# An antibody Fv against a bacterial carrier domain

The target was a carrier domain-containing protein from unclassified Deltaproteobacteria, possibly a single domain of it. The site comprised one face of the N-terminal helix and the loop-rich stretch that follows.

Target sequence: MPMQQVIQILGDYIKEQYNANLNKQENIFESGIIDSLGFVNLIGFISETFGIEFEPDDLIEDNFYSLERMAQFIGQKKE

Starting Fv: VH: EVQLVESGGGLVQPGGSLRLSCAASGFTSDYFATHWVRQAPGKGLEWVASIRTLPRRTYYADSVKGRFTISADTSKNTAYLQMNSLRAEDTAVYYCAREFEDLDVPGVLAYWGQGTLVTVSS VL: DIQMTQSPSSLSASVGDRVTITCRASQSIGSYLAWYQQKPGKAPKLLIYSADELESGVPSRFSGSRSGTDFTLTISSLQPEDFATYYCQQYRYIPYTFGEGTKVEIK

Modelled complex:
């Protein structure tokens, strides 16, 4: 799946859950859109949608801080 | 050069239906995000609906939800607005607009058609 | 829904004047604000997005700025072709909403 399509899927999740647009490079944790519970739900969405089982060490802000970074990380996990 | 052309506007009675088309040319991607924005005579701009074609997602303003349906045919690079149960307050010029092709800044209306007039009157 | 309060509703200015138009969002929208120019009988044209990013082909006399929920469009030296109505649009939250417009008349 192209990285642009992954970014669009993630952005549409945010739009559907929070009625909000998020630019692909915006830091989601600084945006005010999502809280701790929202992050857990996002991880669940990613895991289910892309078939990824995350390790505990994967679940750090550096891997999920933007739509672009998430898409890149998803691509890495599926290799 | 990129171009958006609306068609399908006209005069219709209250309760009637119209289907608007937004044909696009000059874009490099088959996947797009298209919006409909309307402007009542002498009034400001009102966002109506949007569609992203991949993944396919649609969004509507509350004023049209349940009455209007936005759709797209990527093979024709065309979006549509099916308008049912039309009311006098739906009278407006309807513009289609597209986001930037790379979709880096979703929601920004970078390209606009010239509009098609819809008049709902007895 | 986010209300965008745009002011003034109209203004008249001379060629060469500095013109300032403001929009206030009813809640935080970050920098997710665009400015459009609409001339009579024409479609809107994107001028600025992301509060301060100038669209390609737009003259450098146009600029945008943000302070919290207050957004400003500035025309540093008004030209005769700048006669138009200007709209702000927030695109942070659905439904997307526009300000009511500012009509700029050239004296």
């Amino acid at each position: 799946m192209p990285m642009q399509q992954v970014i669009q899927i993630l952005g549409d999740y945010i739009k559907e859950q929070y009625n909000a647009n998020l630019n692909k490079q915006e830091n989601i944790f600084e945006s005010g859109i999502i809280d701790s519970l929202g992050f857990v739900n996002l991880i669940g969405f990613i895991s289910e949608t892309f078939g990824i089982e995350f390790e505990p060490d994967d679940l750090i802000e550096d891997n999920f801080y933007s739509l672009e970074r998430m898409a890149q990380f998803i691509g890495q996990k599926k290799e | 050069e990129v171009q958006l052309v609306e068609s399908g506007g006209g005069l219709v009675q209250p309760g009637g239906s119209l289907r608007l088309s937004c044909a696009a040319s000059g874009f490099t991607s088959d996947y797009f995000a298209t919006h409909w924005v309307r402007q009542a005579p002498g009034k400001g701009l009102e966002w109506v609906a949007s569609i992203r074609t991949l993944p396919r997602r649609t969004y509507y303003a509350d004023s049209v939800k349940g009455r209007f349906t936005i759709s797209a045919d990527t093979s024709k690079n065309t979006a549509y607005l099916q308008m049912n149960s039309l009311r006098a307050e739906d009278t407006a010029v309807y513009y289609c607009a597209r986001e930037f092709e790379d979709l880096d800044v979703p929601g920004v209306l970078a390209y606009w058609g010239q509009g098609t007039l819809v008049t709902v009157s007895s | 829904d986010i209300q965008m309060t745009q002011s003034p509703s109209s203004l008249s200015a001379s060629v060469g004047d500095r013109v300032t138009i403001t929009c206030r969002a009813s809640q935080s929208i970050g920098s997710y604000l665009a400015w459009y120019q609409q001339k009579p009988g024409k479609a809107p044209k994107l001028l600025i997005y992301s509060a301060d990013e100038l669209e390609s082909g737009v003259p450098s006399r146009f600029s945008g700025s943000r302070s919290g929920t207050d957004f400003t469009l500035t025309i540093s030296s008004l030209q005769p072709e700048d006669f138009a109505t200007y709209y702000c649009q927030q695109y942070r939250y659905i439904p997307y909403t526009f300000g009511e417009g500012t009509k700029v008349e050239i004296k």

All structures and outcomes here were computed rather than measured, and remain unverified predictions. Antibody residues are marked HC (heavy chain) or LC (light chain) and numbered sequentially along each chain; unmarked residues belong to the target. Each mutant was built on, and compared with, the best design up to that point, called the current lead.

## The light chain at the target loop

LC Tyr32 to Leu replaced a CDR-L1 ring that lay against Asn21, Leu22, Asn23 and Glu26, hydrogen bonding to Glu26 and the Asn23 backbone. The mutation was predicted to be neutral and was not kept. Leucine reached only Asn21, but new contacts elsewhere, including LC Tyr93 with Ile33, may have compensated.

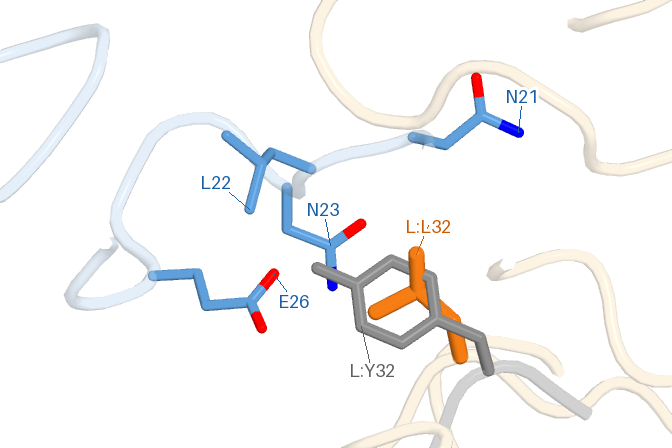
LC Tyr32 to Leu beside Asn21, Leu22, Asn23 and Glu26, with the old side chain gray, the new one orange and target residues blue. Each close-up shows one of several predicted models, with close polar atoms joined by dashes; the discussion ignores those that don't recur across predictions.

LC Arg92 to Leu altered CDR-L3, where arginine formed a salt bridge with Glu26, rested on Ile33 and hydrogen bonded to the backbones of target Asn21 and Ser31. The mutant was predicted to bind worse. Only a main-chain bond to Asn21 survived, suggesting that leucine filled this site poorly.

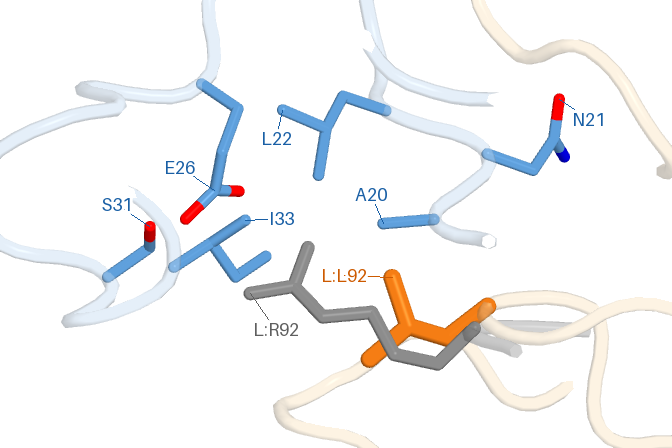
LC Arg92 to Leu near target Asn21, Glu26, Ser31 and Ile33.

LC Tyr91 to Asn changed a residue that bonded to Asn21 through its backbone. Predicted to be beneficial, it entered the current lead. The same bond persisted, so the contacts did not explain the gain.

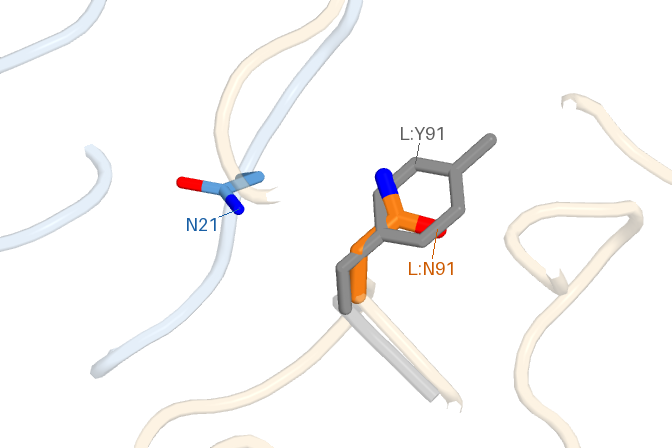
LC Tyr91 to Asn beside Asn21.

LC Tyr93 to Leu removed a ring that sat against Ala20. The predicted effect was harmful. Leucine still met Ala20, but LC Arg92 lost its bond to target Ser31, so the ring may have helped position its neighbor.

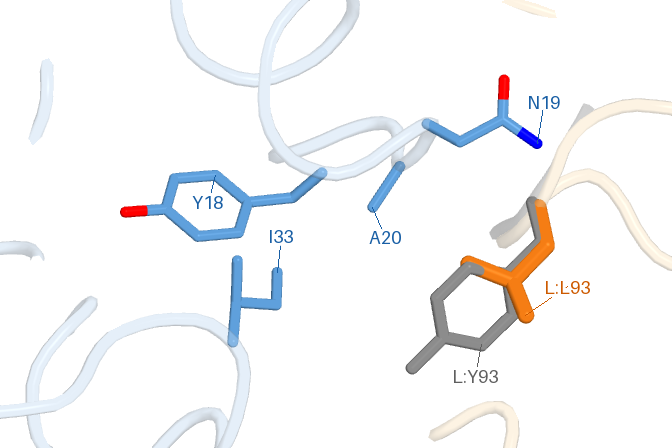
LC Tyr93 to Leu with Tyr18, Asn19, Ala20 and Ile33.

LC Arg92 to Asn put a short amide in place of the side chain spanning target Asn21, Glu26, Ser31 and Ile33. This was predicted to be strongly deleterious. The complex could not be modelled reliably, leaving the new contacts and the cause uncertain.

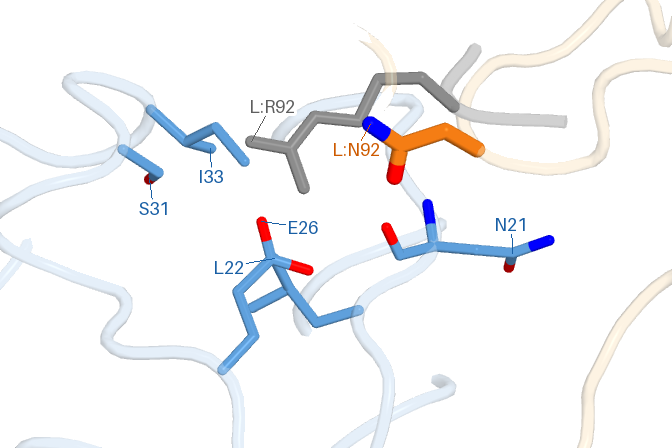
LC Arg92 to Asn near target Asn21, Glu26, Ser31 and Ile33.

LC Arg92 to Leu was repeated, now alongside LC Asn91, again replacing the partner of Glu26 and Ile33. Binding was once more predicted to be worse. Leucine kept the main-chain bond to Asn21 and touched Ala20, apparently a poor substitute for arginine's wider reach. HC Asp104 also lost its salt bridge with Lys24.

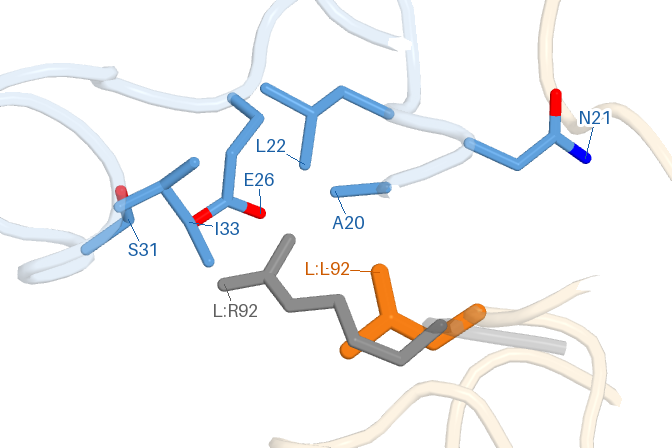
LC Arg92 to Leu with Ala20, Asn21, Glu26 and Ile33.

LC Arg92 to Phe exchanged the same arginine, paired with Glu26 and lying on Ile33, for an aromatic residue. It was predicted to be harmless, and the current lead stood. Phenylalanine covered Ala20 and Ile33 and retained the main-chain bond. Burying a broad, flat ring may have offset the missing salt bridge.

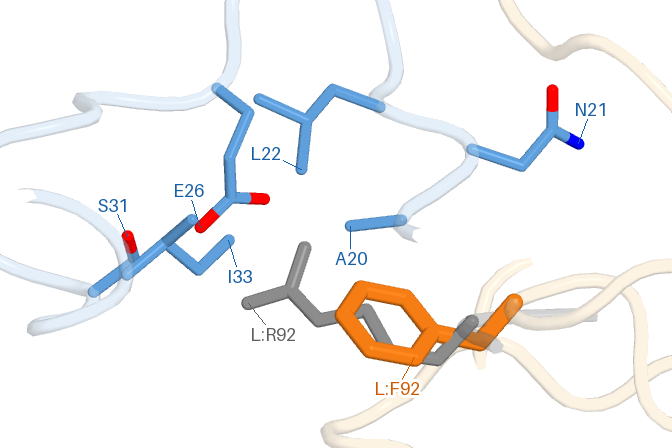
LC Arg92 to Phe with Ala20, Asn21, Glu26 and Ile33.

## Both chains across the helix and loop

HC Tyr31 to Asn and LC Ser31 to Asn were introduced together, in CDR-H1 and CDR-L1, where neither original residue touched the target consistently. The mutant was predicted to bind far better and became the current lead. HC Asn31 hydrogen bonded to Gln8, while LC Asn31 found no lasting partner. Pairing two amides plausibly helped, but neither mutation was tested alone.

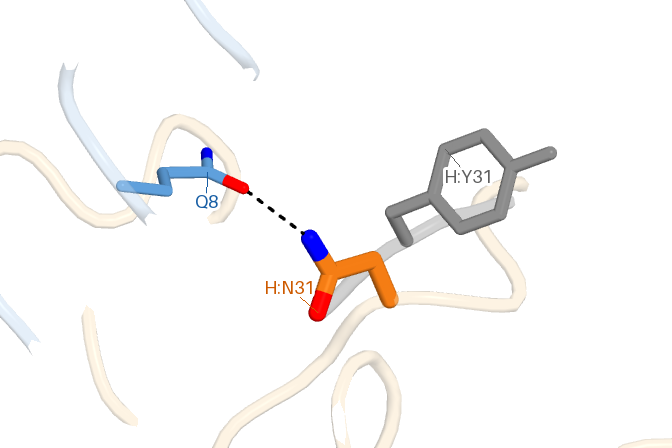
HC Tyr31 to Asn beside Gln8.

HC Leu103 to Tyr was combined with LC Tyr96 to Trp; the leucine had only grazed Gln8, and the tyrosine had hydrogen bonded to Asn21. The pair was predicted to be deleterious. HC Tyr103 lay along Ile7, Gln8 and Gly11 and bonded to Asp12, while LC Trp96 met Lys15. Losing the Asn21 bond and the salt bridge between HC Arg52 and Asp12 may have outweighed this added packing, though neither mutation could be blamed separately.

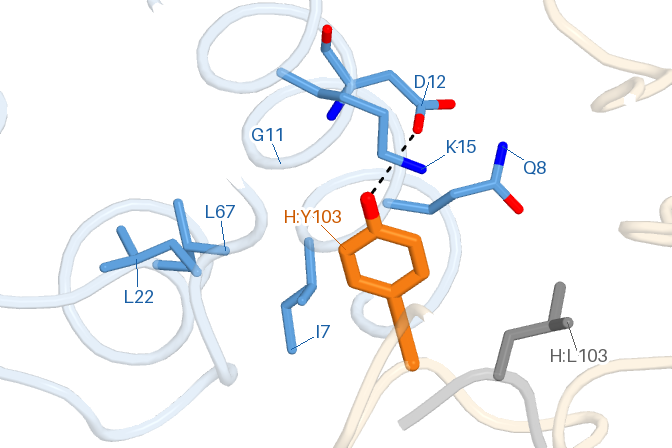
HC Leu103 to Tyr near Ile7, Gln8, Gly11 and Asp12.

LC Arg92 to Met placed a flexible, uncharged chain where arginine engaged target Asn21, Glu26, Ser31 and Ile33. The mutant was predicted to bind far worse. Methionine kept the main-chain bond and reached Ile33, so touching that residue was not enough. Across these variants, the position appeared to prefer a large planar group, either guanidinium or phenyl.

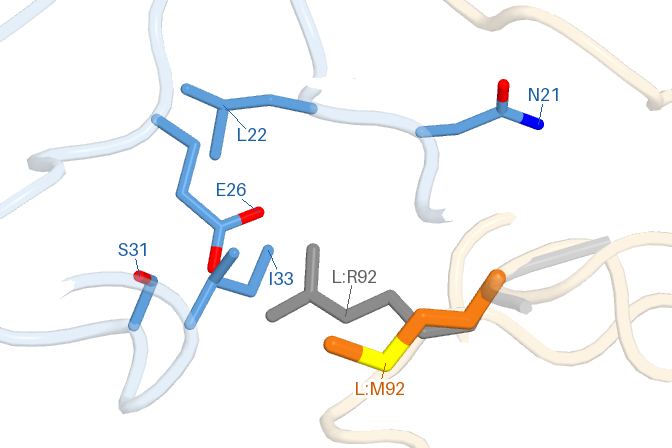
LC Arg92 to Met near target Asn21, Glu26, Ser31 and Ile33.

## CDR-H2 on the helix

HC Arg57 to Met replaced a residue that leaned on Glu16 and formed a salt bridge with it. The mutation was predicted to be helpful and was carried forward. Methionine stretched across Asp12, Lys15 and Glu16, and Gln8 gained contacts with HC Arg52 and the HC Leu54 backbone. An uncharged chain probably suited the aliphatic parts of these helix residues while reducing positive charge near Lys15.

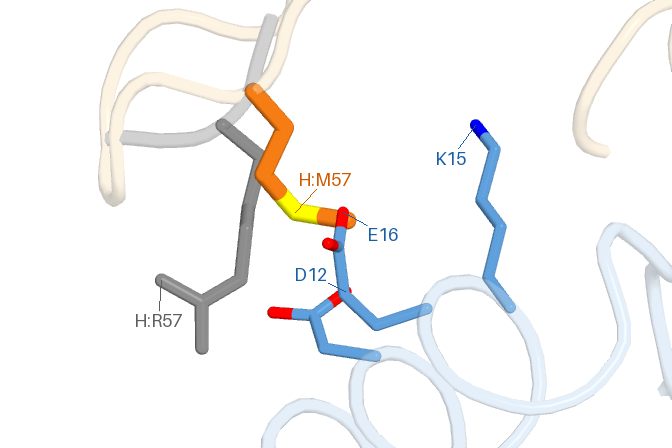
HC Arg57 to Met with Asp12, Lys15 and Glu16.

HC Arg52 to Leu changed the residue that rested on Gln8 and paired with the Asp12 carboxylate. It was predicted to be very harmful. Leucine touched only Lys15, which HC Met57 no longer reached. The likely cost was leaving Asp12 without its countercharge.

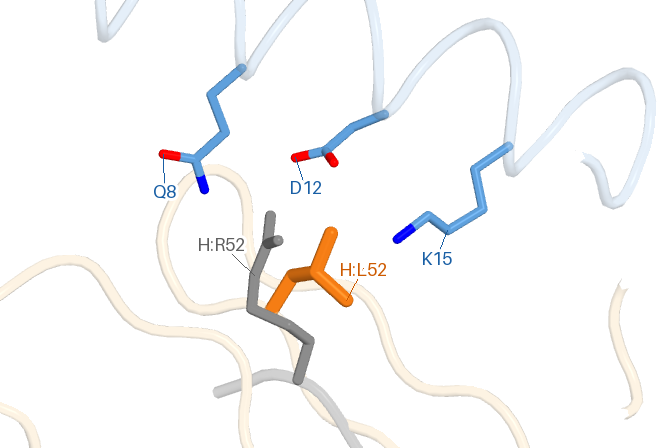
HC Arg52 to Leu with Gln8, Asp12 and Lys15.

## CDR-L3 at the helix-loop junction

LC Ile94 to Leu shifted the branch point of a residue that contacted Lys15 and shared a main-chain hydrogen bond with Asn19. The predicted effect was neutral, and the mutation was not retained. Leucine preserved both interactions and added packing against Asn19, while HC Met57 lost contact with Lys15. Either isomer seemed to fit.

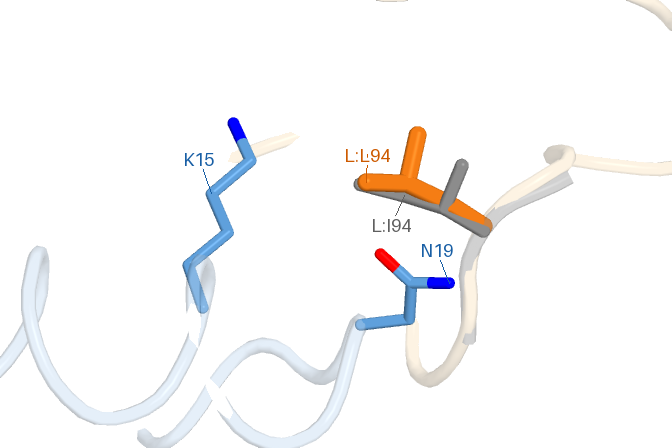
LC Ile94 to Leu beside Lys15 and Asn19.

LC Asn91 to Tyr, a reversion, was paired with LC Tyr96 to His; both outgoing residues hydrogen bonded to Asn21, the former through its backbone. The mutant was predicted to bind worse. Both positions kept their bonds, but HC Pro106 lost its own to Asn21. Undoing the earlier gain may have contributed, although the histidine's effect was not isolated.

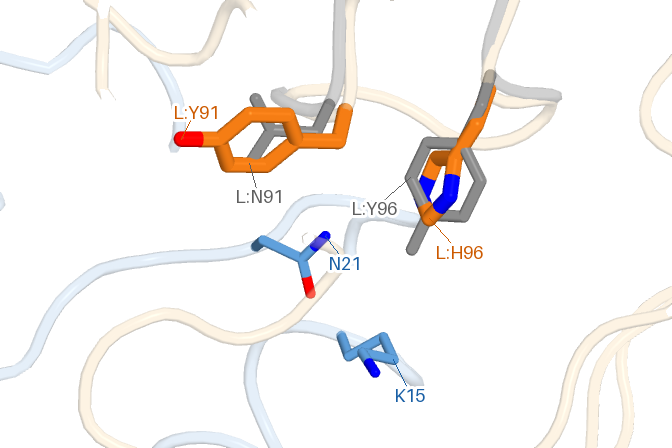
LC Asn91 to Tyr and LC Tyr96 to His near Lys15 and Asn21.

## CDR-H2 and CDR-H3 across the site

HC Arg52 to Tyr substituted a polar ring for the arginine that contacted Gln8 and bridged to Asp12. This was predicted to be deleterious. Tyrosine lay against Lys15 and hydrogen bonded to it, while HC Met57 lost that contact. The bond may explain the milder penalty than with leucine, but neither replacement engaged Asp12.

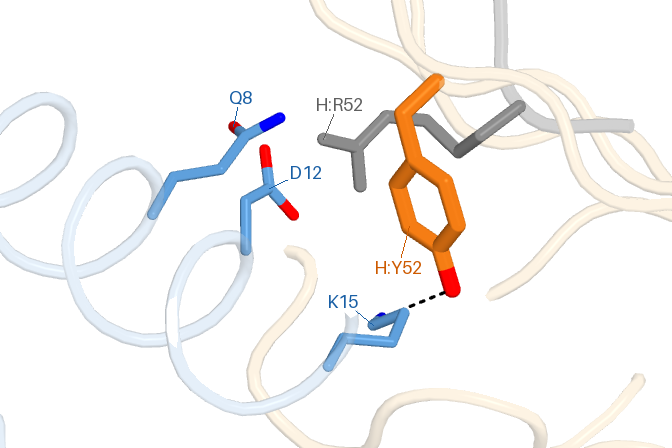
HC Arg52 to Tyr with Gln8, Asp12 and Lys15.

HC Pro106 to Phe enlarged a CDR-H3 residue that nestled against Asn21 and bonded to it through the backbone. The mutation was predicted to be harmful. Phenylalanine still touched Asn21 but lost the bond, perhaps because proline's rigid ring had held the backbone in position.

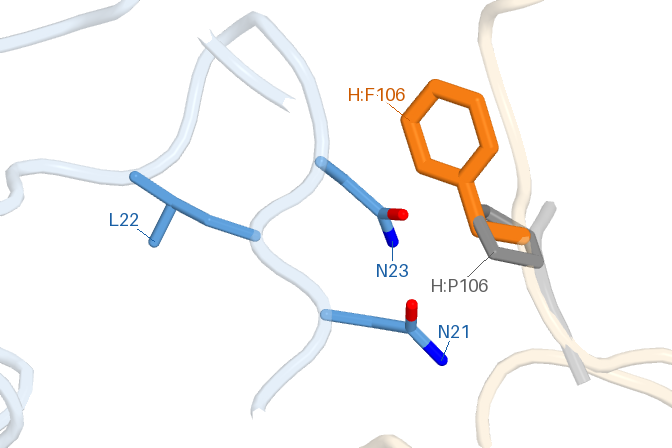
HC Pro106 to Phe beside Asn21, Leu22 and Asn23.

HC Pro55 to Leu accompanied HC Tyr59 to Arg. The proline had skimmed Gln8 and Asp12, while the tyrosine had lain on Lys15 and bonded to Glu16. Together they were predicted to be neutral and were not adopted. HC Leu55 met Ile9, and HC Arg59 bonded to Asn19 and the Lys15 backbone. Lost Gln8 contacts and repulsion between HC Arg52 and Lys15 may have cancelled these gains.

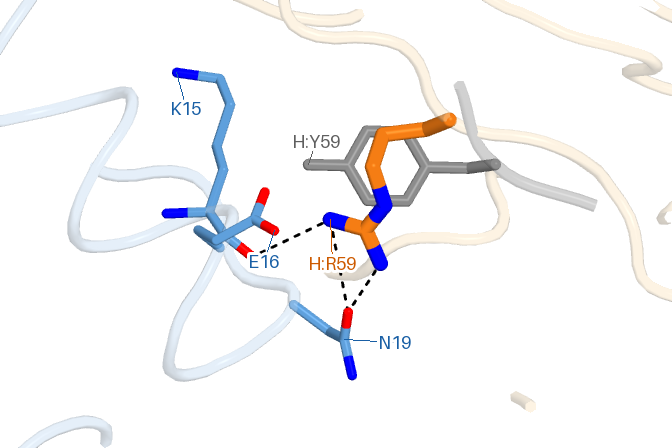
HC Tyr59 to Arg near Lys15, Glu16 and Asn19.

## The whole interface

The best design carried HC Tyr31 to Asn, HC Arg57 to Met, LC Ser31 to Asn and LC Tyr91 to Asn. It was predicted to bind far better than the starting Fv, and its interface was modelled with confidence.

Final Fv: VH: EVQLVESGGGLVQPGGSLRLSCAASGFTSDNFATHWVRQAPGKGLEWVASIRTLPRMTYYADSVKGRFTISADTSKNTAYLQMNSLRAEDTAVYYCAREFEDLDVPGVLAYWGQGTLVTVSS VL: DIQMTQSPSSLSASVGDRVTITCRASQSIGNYLAWYQQKPGKAPKLLIYSADELESGVPSRFSGSRSGTDFTLTISSLQPEDFATYYCQQNRYIPYTFGEGTKVEIK

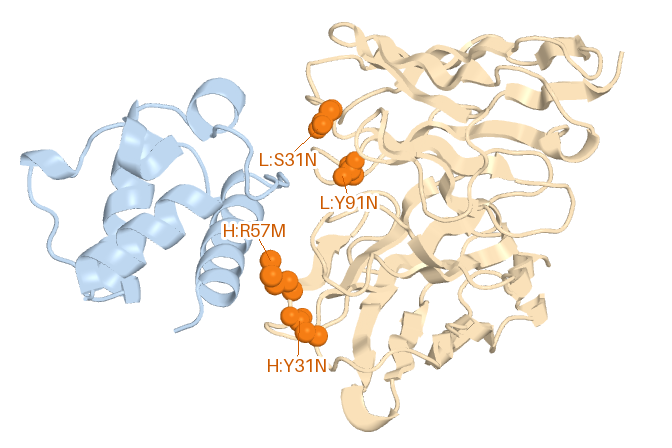
The final complex, with the target pale blue, the Fv pale orange and mutated side chains as orange spheres.

On the helix, the predictions favored arginine at HC 52 opposite Asp12, and flexible, uncharged methionine at HC 57 across Asp12, Lys15 and Glu16. Asparagines at HC 31 and LC 31 were favored as a pair, with only the former reaching Gln8.

On the loop, they favored hydrogen bonds converging on Asn21 from LC Tyr96 and the backbones of HC Pro106, LC Asn91 and LC Arg92. LC 92 did best with arginine or phenylalanine and LC 93 with tyrosine, whereas LC 32 and LC 94 tolerated leucine.

The predictions disfavored leucine, methionine or asparagine at LC 92, uncharged replacements at HC 52, leucine at LC 93 and phenylalanine at HC 106. Both double mutants that replaced LC Tyr96 were also disfavored, one despite extensive new packing along the helix.